User: What surface does this nanobody cover on its target, a DUF4440 domain-containing protein from a Candidatus Melainabacteria bacterium?

Target: MDTTTVQYEIQVLEDKLVEAELRPDPNFFQTYLDDNAIMVNEGNAAMMKDKVVAAHQPGAGPKFTRVEMFDMQIIDHGTAAVVVCNGEYEMPGKTHKLKFTRTWVKKPEGWRIVSGTVA

Starting nanobody: QVQLQESGGGLVQAGGSLRLSCAASGSISSFNFIDWDRQAPGKQRELVATIYYDGTTNYADSVKGRFTISRDNAKNTVYLQMNSLKPEDTAVYYCNAVVRIGGGFVLDYWGQGTQVTVSS

Predicted complex (target, then binder):
């Protein structure tokens, strides 16, 4: 089965997200989170772009020593894509296992994350 | 889920001092940062001070040299020492804590606020 152009483009961006969490790199989130993105955790929706960017500044928090996404599905909707995946995040003495969705929308300036969930 | 509770607000004369406390119901040692924000009546909420994970701090220009943010990880508490208070410091003060959880997500916790009133 062939990967669509959208699936390829979104996979590249999802790989960059992993690197941006490891370094960390705030510039990825400044660029690719939509200014009006809605992120949902445990039923609470919030617009958190400025805080996500701030939390990814070097020295702003514990570093992840490993970030791995797996079982990723990228559902191509043309000018939008839905990502569903599992993630594993490691830091000293801790490993977190989480499930994510992210919705990407293609805007004139390129792809942007407009919403997501974590569980 | 972490709950934050502010205390230490009150009425004080200009030039006086207050110390605010923000007590967390859980560990704060791994939080990315903890802020004090304030909101005066009819104004937008503004950032006052931040303490980051590595212990560095940042302050709004209007409070530099007068306010000091600090934390005690063993007590899960963050403080704001406010000296040389001015009437324009009158506001509800909120503590806010942010922790990165992965996937492009942060948890964003807020307290209920404590009133500070500075009389001239």
């Amino acid at each position: 089965m062939d990967t669509t152009t959208v699936q390829y483009e979104i996979q590249v961006l999802e790989d960059k997200l992993v690197e941006a969490e490891l370094r960390p790199d705030p510039n990825f989130f400044q660029t690719y989170l939509d200014d009006n993105a809605i992120m949902v955790n445990e039923g609470n929706a919030a617009m958190m772009k400025d805080k996500v960017v701030a939390a990814h500044q070097p020295g702003a928090g514990p570093k992840f020593t490993r970030v791995e996404m797996f079982d990723m599905q990228i559902i191509d909707h043309g000018t939008a894509a839905v990502v569903v995946c599992n993630g594993e995040y490691e830091m000293p003495g801790k490993t977190h296992k989480l499930k994510f969705t992210r919705t990407w929308v293609k805007k004139p300036e390129g792809w942007r994350i407009v919403s997501g969930t974590v569980a | 889920q972490v709950q934050l509770q502010e205390s230490g607000g009150g009425l004080v004369q200009a030039g006086g001092s207050l110390r605010l406390s923000c007590a967390a119901s859980g560990s704060i040692s791994s939080f990315n940062f903890i802020d004090w924000d304030r909101q005066a009546p009819g104004k937008q909420r503004e950032l006052v001070a931040t303490i980051y994970y590595d212990g560095t701090t940042n302050y709004a220009d209007s409070v530099k040299g007068r306010f000091t943010i600090s934390r005690d990880n063993a007590k899960n508490t963050v403080y704001l020492q406010m000296n040389s208070l001015k009437p324009e410091d009158t506001a509800v003060y909120y503590c806010n804590a942010v922790v990165r959880i992965g996937g492009g997500f942060v948890l964003d916790y807020w307290g209920q606020g404590t009133q500070v009133t500075v009389s001239s």

Expert: Numbering each chain sequentially, CDR3 lies between target strands bearing M39, F100 and V118 and helices bearing E21 and K51. CDR1 and CDR2 cover the target's A54 to P62 stretch. All structures and binding outcomes here are predicted by a model, not measured. The starting nanobody is our first reference.

User: Take G103->Q/F105->D. In CDR3, G103's backbone hydrogen-bonds to target E21, Y89 and R102, while F105 rests on target M39, F100 and G116 to V118. True or false: this design is predicted to outperform the reference.

Expert: False, it would fall far short. The model cannot place it reliably. Crowding at 103 or a charge on the hydrophobic patch could be responsible.

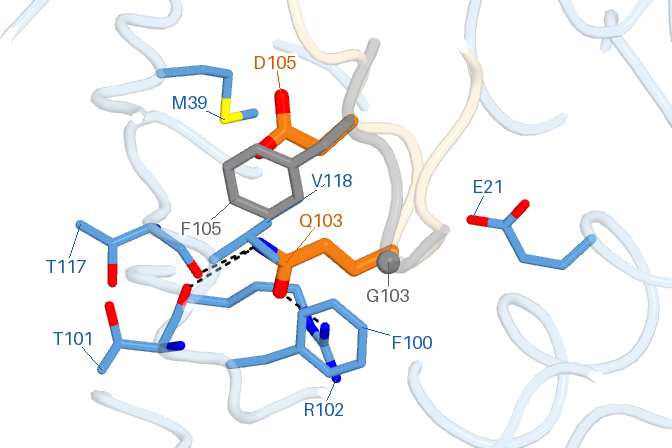
G103->Q/F105->D near target E21, M39 and F100, with old side chains gray, new ones orange and target residues blue. The close-ups each come from a single predicted structure, whose polar contacts are dashed; the text counts only contacts that most of the models share.

User: In CDR2, Y52 grazes target A60, and Y53 lies against A60, G61 and P62. True or false: Y52->F/Y53->L is predicted to bind less tightly.

Expert: False; predicted binding is tighter, and this becomes the reference. F52 contacts target A54 and A60. L53 retains G61 and P62 and forms a backbone hydrogen bond with A60. Less polar side chains may settle better on these small residues, though either replacement could account for the gain.

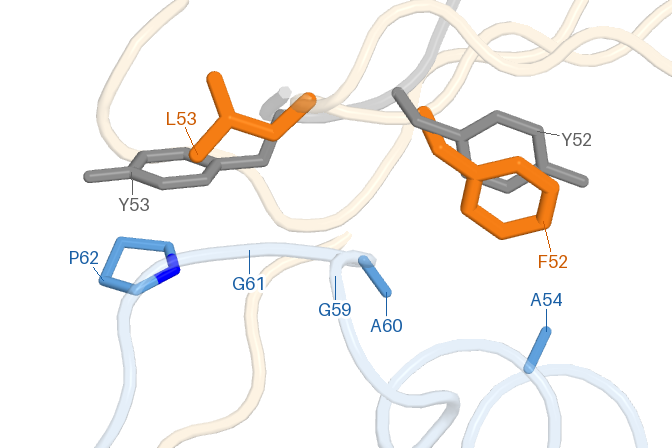
Y52->F/Y53->L beside target A54, A60, G61 and P62.

User: What is the predicted outcome of D54->S/F105->G? D54 sits against target G59, backbone bonded to backbone, and F105 covers the strand patch.

Expert: A large reduction, with no dependable pose. Removing the ring probably leaves the hydrophobic patch uncovered, though the serine may contribute.

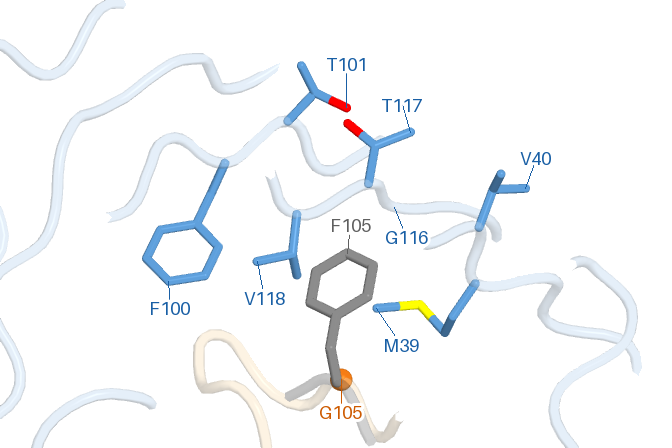
F105->G with target M39, F100 and V118.

User: L53 touches target A60 to P62, and D54 touches G59. Would L53->G/D54->L beat the reference in the predictions?

Expert: No, it would underperform. L54 keeps the backbone bond to target G59 and reaches G61, but G53 only skims the region, and CDR1's N32 loses its bond to target A55. Glycine may leave CDR2 too loosely supported.

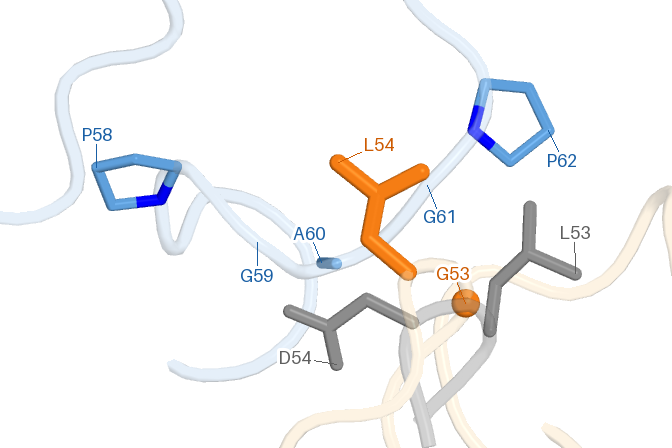
L53->G/D54->L along target P58 to P62.

User: F33 in CDR1 contacts target K51, A54 and A55, and G104's backbone bonds to target E21. Is F33->L/G104->E expected to bind less tightly?

Expert: No, it is expected to bind more tightly, so both replacements carry forward. The binder's L33 keeps target A54 and A55. E104 lies against the target's F29, L33 and M39 and forms a salt bridge with R102, while the binder's L53 shifts toward target G59. Glutamate plausibly fills space that glycine leaves empty and meets a complementary charge, but its effect is not isolated.

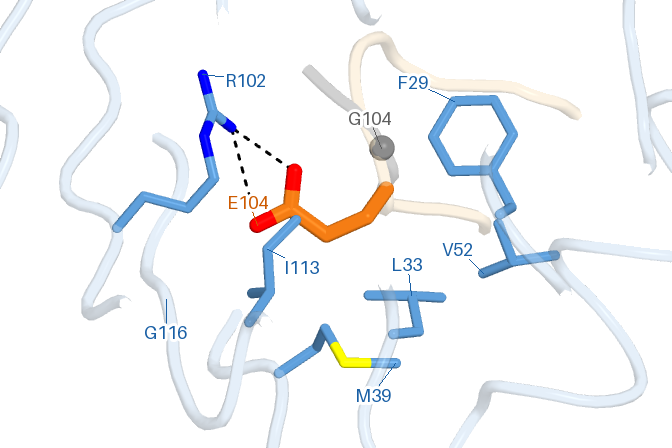
G104->E among target F29, L33, M39 and R102.

User: R100 hydrogen-bonds to target H56 and the E21 backbone, and touches A55, K63 and F64. F105 still covers the strands. What is predicted for R100->S/F105->L?

Expert: A steep drop, and the binding position becomes uncertain. Serine lacks arginine's reach and leucine lacks the broad aromatic face, so two anchors may weaken together.

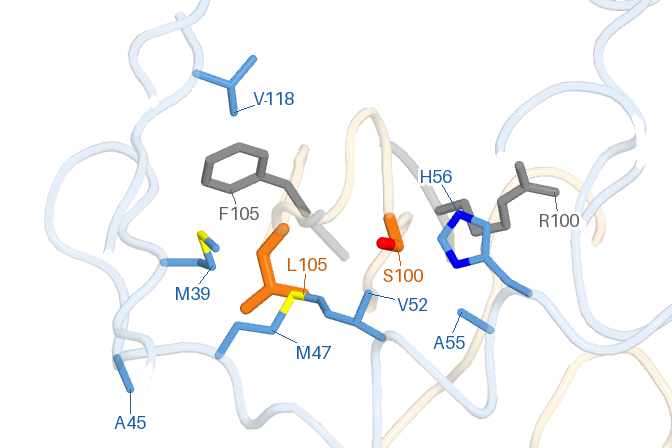
R100->S/F105->L near target M39, A55, H56 and V118.

User: The binder's L33 touches target A54 and A55, and V106 touches target M48, K51 and V52. True or false: L33->F/V106->A would outperform the reference in the model.

Expert: False, it would do far worse, finding no settled pose. Earlier references accommodate F33, which casts suspicion on the lost bulk at 106, although those designs also have glycine at 104.

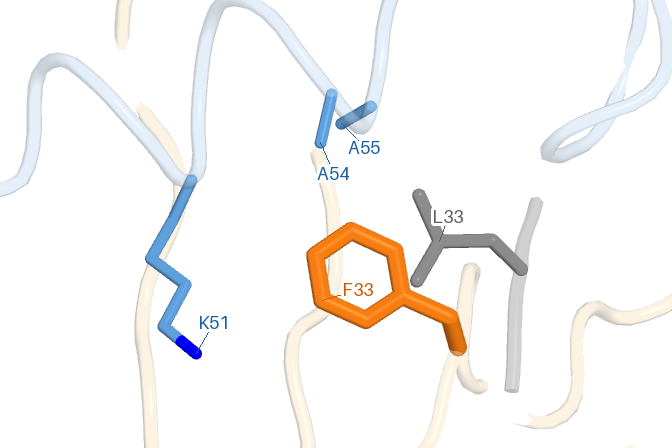
L33->F beside target K51, A54 and A55.

User: N96 at the base of CDR3 hydrogen-bonds to target K51, and F105 lies on M39 and F100. True or false: N96->Q/F105->Y has weaker predicted binding.

Expert: True, much weaker, and no trustworthy complex emerges. Both replacements are conservative, but a longer amide may miss the lysine, and a hydroxyl may suit the hydrophobic patch poorly.

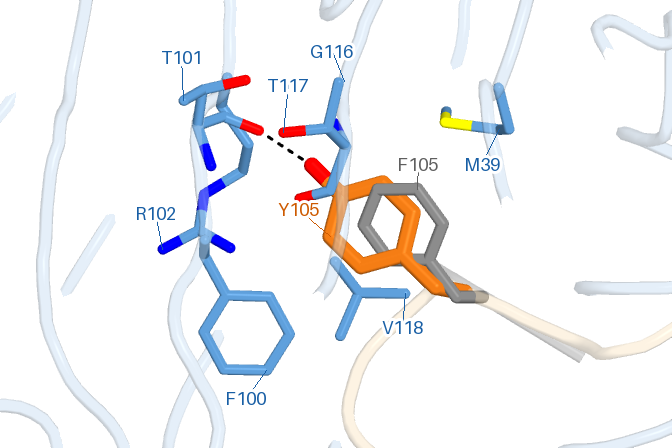
F105->Y near target M39, F100, T101 and T117.

User: What is the computed outcome of G103->M/E104->T? G103's backbone bonds to target E21 and Y89, and E104 pairs with target R102.

Expert: A large reduction, with the placement unresolved. Threonine cannot form the salt bridge, and methionine may not fit where glycine brings the backbone so close.

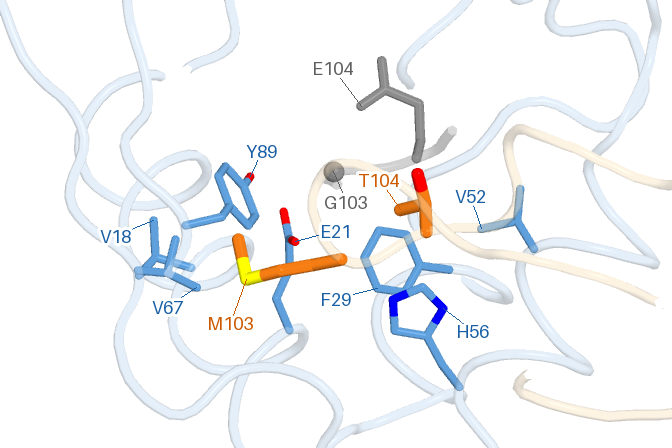
G103->M/E104->T laid onto the earlier design's pose, near target E21, F29 and Y89.

User: N32 hydrogen-bonds to the target's A60 backbone, and D108 in CDR3 touches target M48. Is N32->T/D108->S predicted to come out ahead?

Expert: No, it falls behind. T32 bonds to the target's G61 backbone instead and contacts A55 and A60. S108 hardly reaches M48, and the binder's L53 loses target A60. Those losses may outweigh the new contacts, including a salt bridge between framework R45 and target D50.

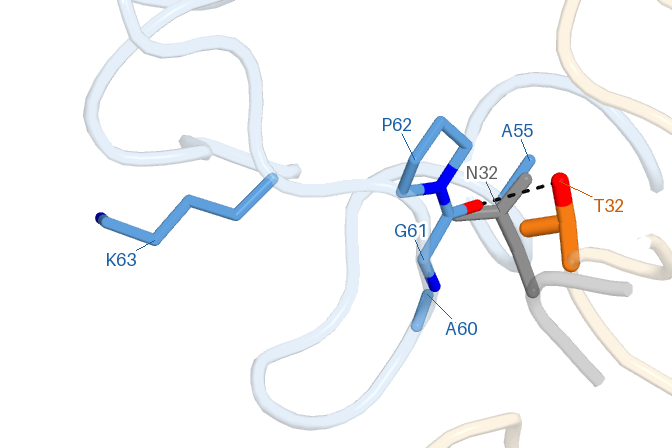
N32->T beside target A55, A60 and G61.

User: With G103 bonded to target E21 and Y89, and D108 against M48, does G103->K/D108->R weaken predicted binding?

Expert: Yes, greatly, and the model finds no convincing arrangement. Lysine may crowd position 103, as glutamine and methionine might, while R108 adds positive charge near target K51.

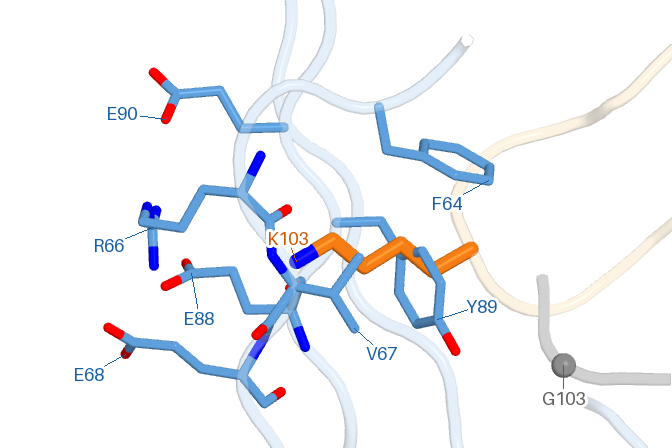
G103->K laid onto the earlier design's pose, near target F64, E88 and Y89.

User: F52 now contacts target Q57, G59 and A60, and F105 holds the strand patch. What does the model give for F52->W/F105->G?

Expert: A large reduction. W52 bonds to the target's A54 backbone, but the neighboring L53 loses its G59 and A60 contacts. G105 merely brushes target N41 and V118. The binder's I101 moves from target L98 toward those same residues, apparently without making up for the missing ring.

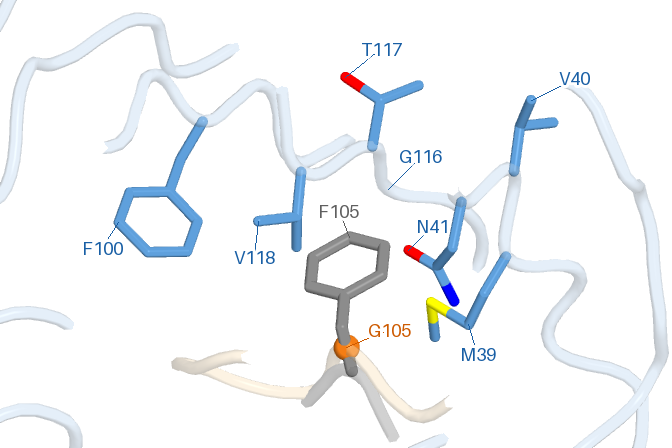
F105->G with target M39, N41, F100 and V118.

User: I101 touches target L98 and bonds through its backbone to H96, while F105 lies on the strands. True or false: I101->R/F105->Y is predicted to outperform the reference.

Expert: False, it would underperform badly. R101 trades its contacts for a salt bridge with target E42. Y105 keeps the ring's contacts and adds hydrogen bonds to the target's T101 and T117 backbone. The contacts do not readily explain so large a drop, though burying polar groups can cost more than their bonds repay.

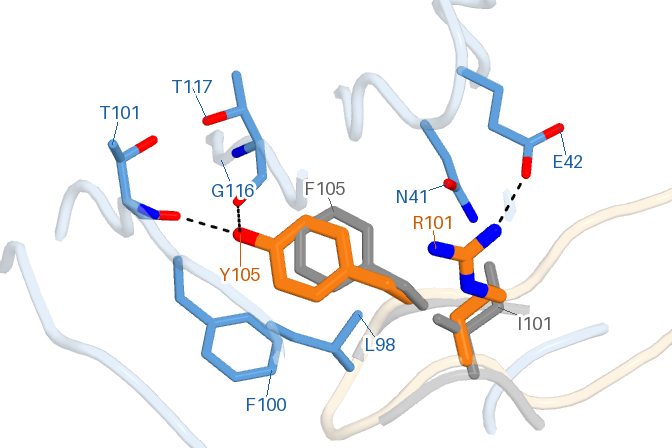
I101->R/F105->Y near target E42, L98, T101 and T117.

User: The binder's L33 meets target A54 and A55, and E104 meets F29, M39 and R102. True or false: L33->V/E104->V is expected to bind less tightly.

Expert: True, far less tightly. V33 keeps both alanines. V104 makes hydrophobic contacts, including target L17, but loses the salt bridge, and the binder's I101 leaves target L98. Glycine manages without that bridge, so the branched shape of valine, like threonine's, may also be a poor fit.

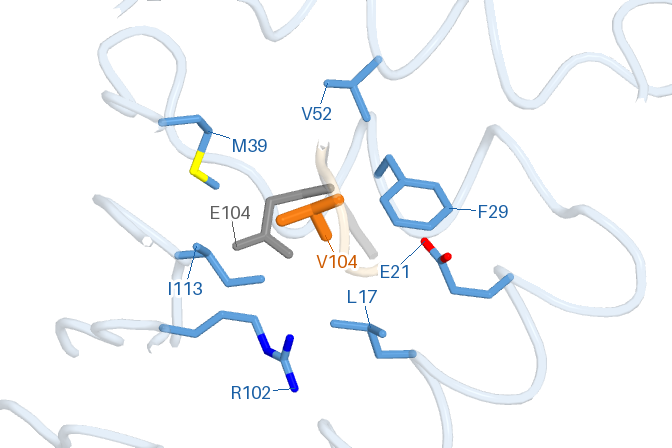
E104->V among target L17, F29, M39 and R102.

User: What is predicted for R100->S/F105->G, given R100's bonds to target E21 and H56 and F105's place on the strands?

Expert: A large reduction, without a credible pose. Stripping two large side chains probably leaves CDR3 too little to grip with.

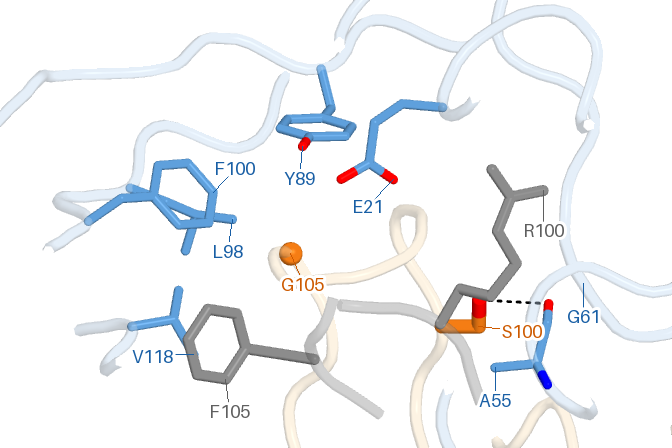
R100->S/F105->G near target E21, A55, F100 and V118.

User: In CDR2, T50 has no consistent target contact, while L53 touches target A60 and bonds to the G59 backbone. Would T50->R/L53->R outperform the reference in the model?

Expert: Yes, it would, and it becomes the reference. R53 preserves leucine's contacts, while R50 sits near target K51, a like charge. These contacts do not explain the improvement.

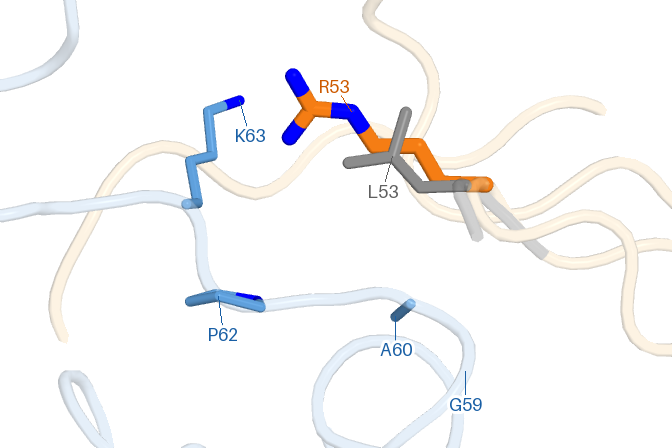
L53->R beside target G59, A60, P62 and K63.

User: N32 now only grazes target A55, A60 and K63, and R50 is near K51. Is N32->T/R50->N predicted to bind less tightly?

Expert: Yes, much less. T32 again bonds to the target's G61 backbone, N50 makes no lasting contact, and R53 loses target G59 and A60. Both T32 designs loosen position 53 from A60, suggesting that threonine disturbs CDR2, though neither tests it alone.

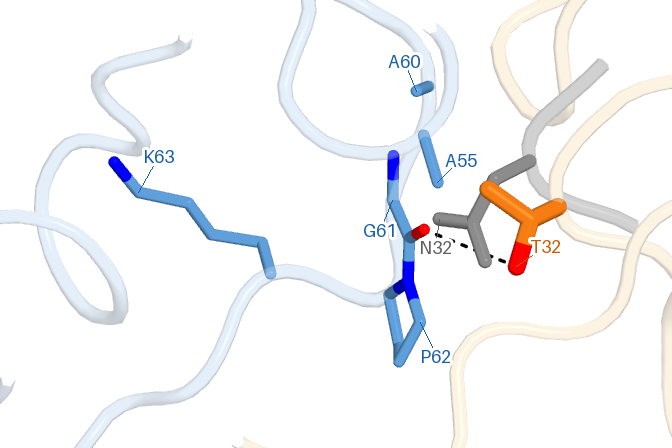
N32->T with target A55, A60, G61 and K63.

User: Which design is best overall?

Expert: The one carrying F33->L/T50->R/Y52->F/Y53->R/G104->E. Its predicted binding is far better than the start's, and its interface is modelled with confidence.

Final nanobody: QVQLQESGGGLVQAGGSLRLSCAASGSISSFNLIDWDRQAPGKQRELVARIFRDGTTNYADSVKGRFTISRDNAKNTVYLQMNSLKPEDTAVYYCNAVVRIGGEFVLDYWGQGTQVTVSS

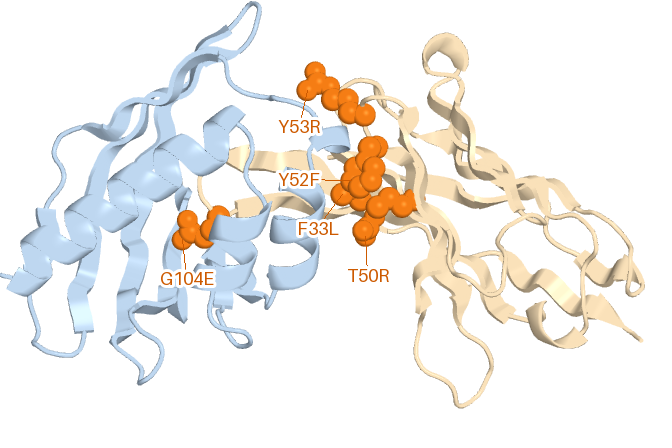
The final complex, with the target pale blue, the binder pale orange and side chains that differ from the start as orange spheres.

User: What does this target want from a binder?

Expert: The predictions favor a CDR3 with phenylalanine at 105 over target M39, F100 and V118, glutamate at 104 facing target R102, and glycine at 103, whose backbone meets target E21 and Y89. R100 supplies a long polar side chain for target E21 and H56, while I101 and V106 provide hydrophobic contact with target L98 and M48, respectively. The binder's D35 and N96 offer polar partners for target K51.

Along the target's A54 to A60 stretch, the favored combination is leucine at 33, phenylalanine at 52, and backbone bonds from 53 and 54 to target G59. Arginines at 50 and 53 are favored together, for unclear reasons.

The predictions discourage replacing F105, adding bulk at 103, placing threonine or valine at 104, shortening R100 or V106, and using threonine at 32. Every design changes two residues, so these preferences are inferred from pairs.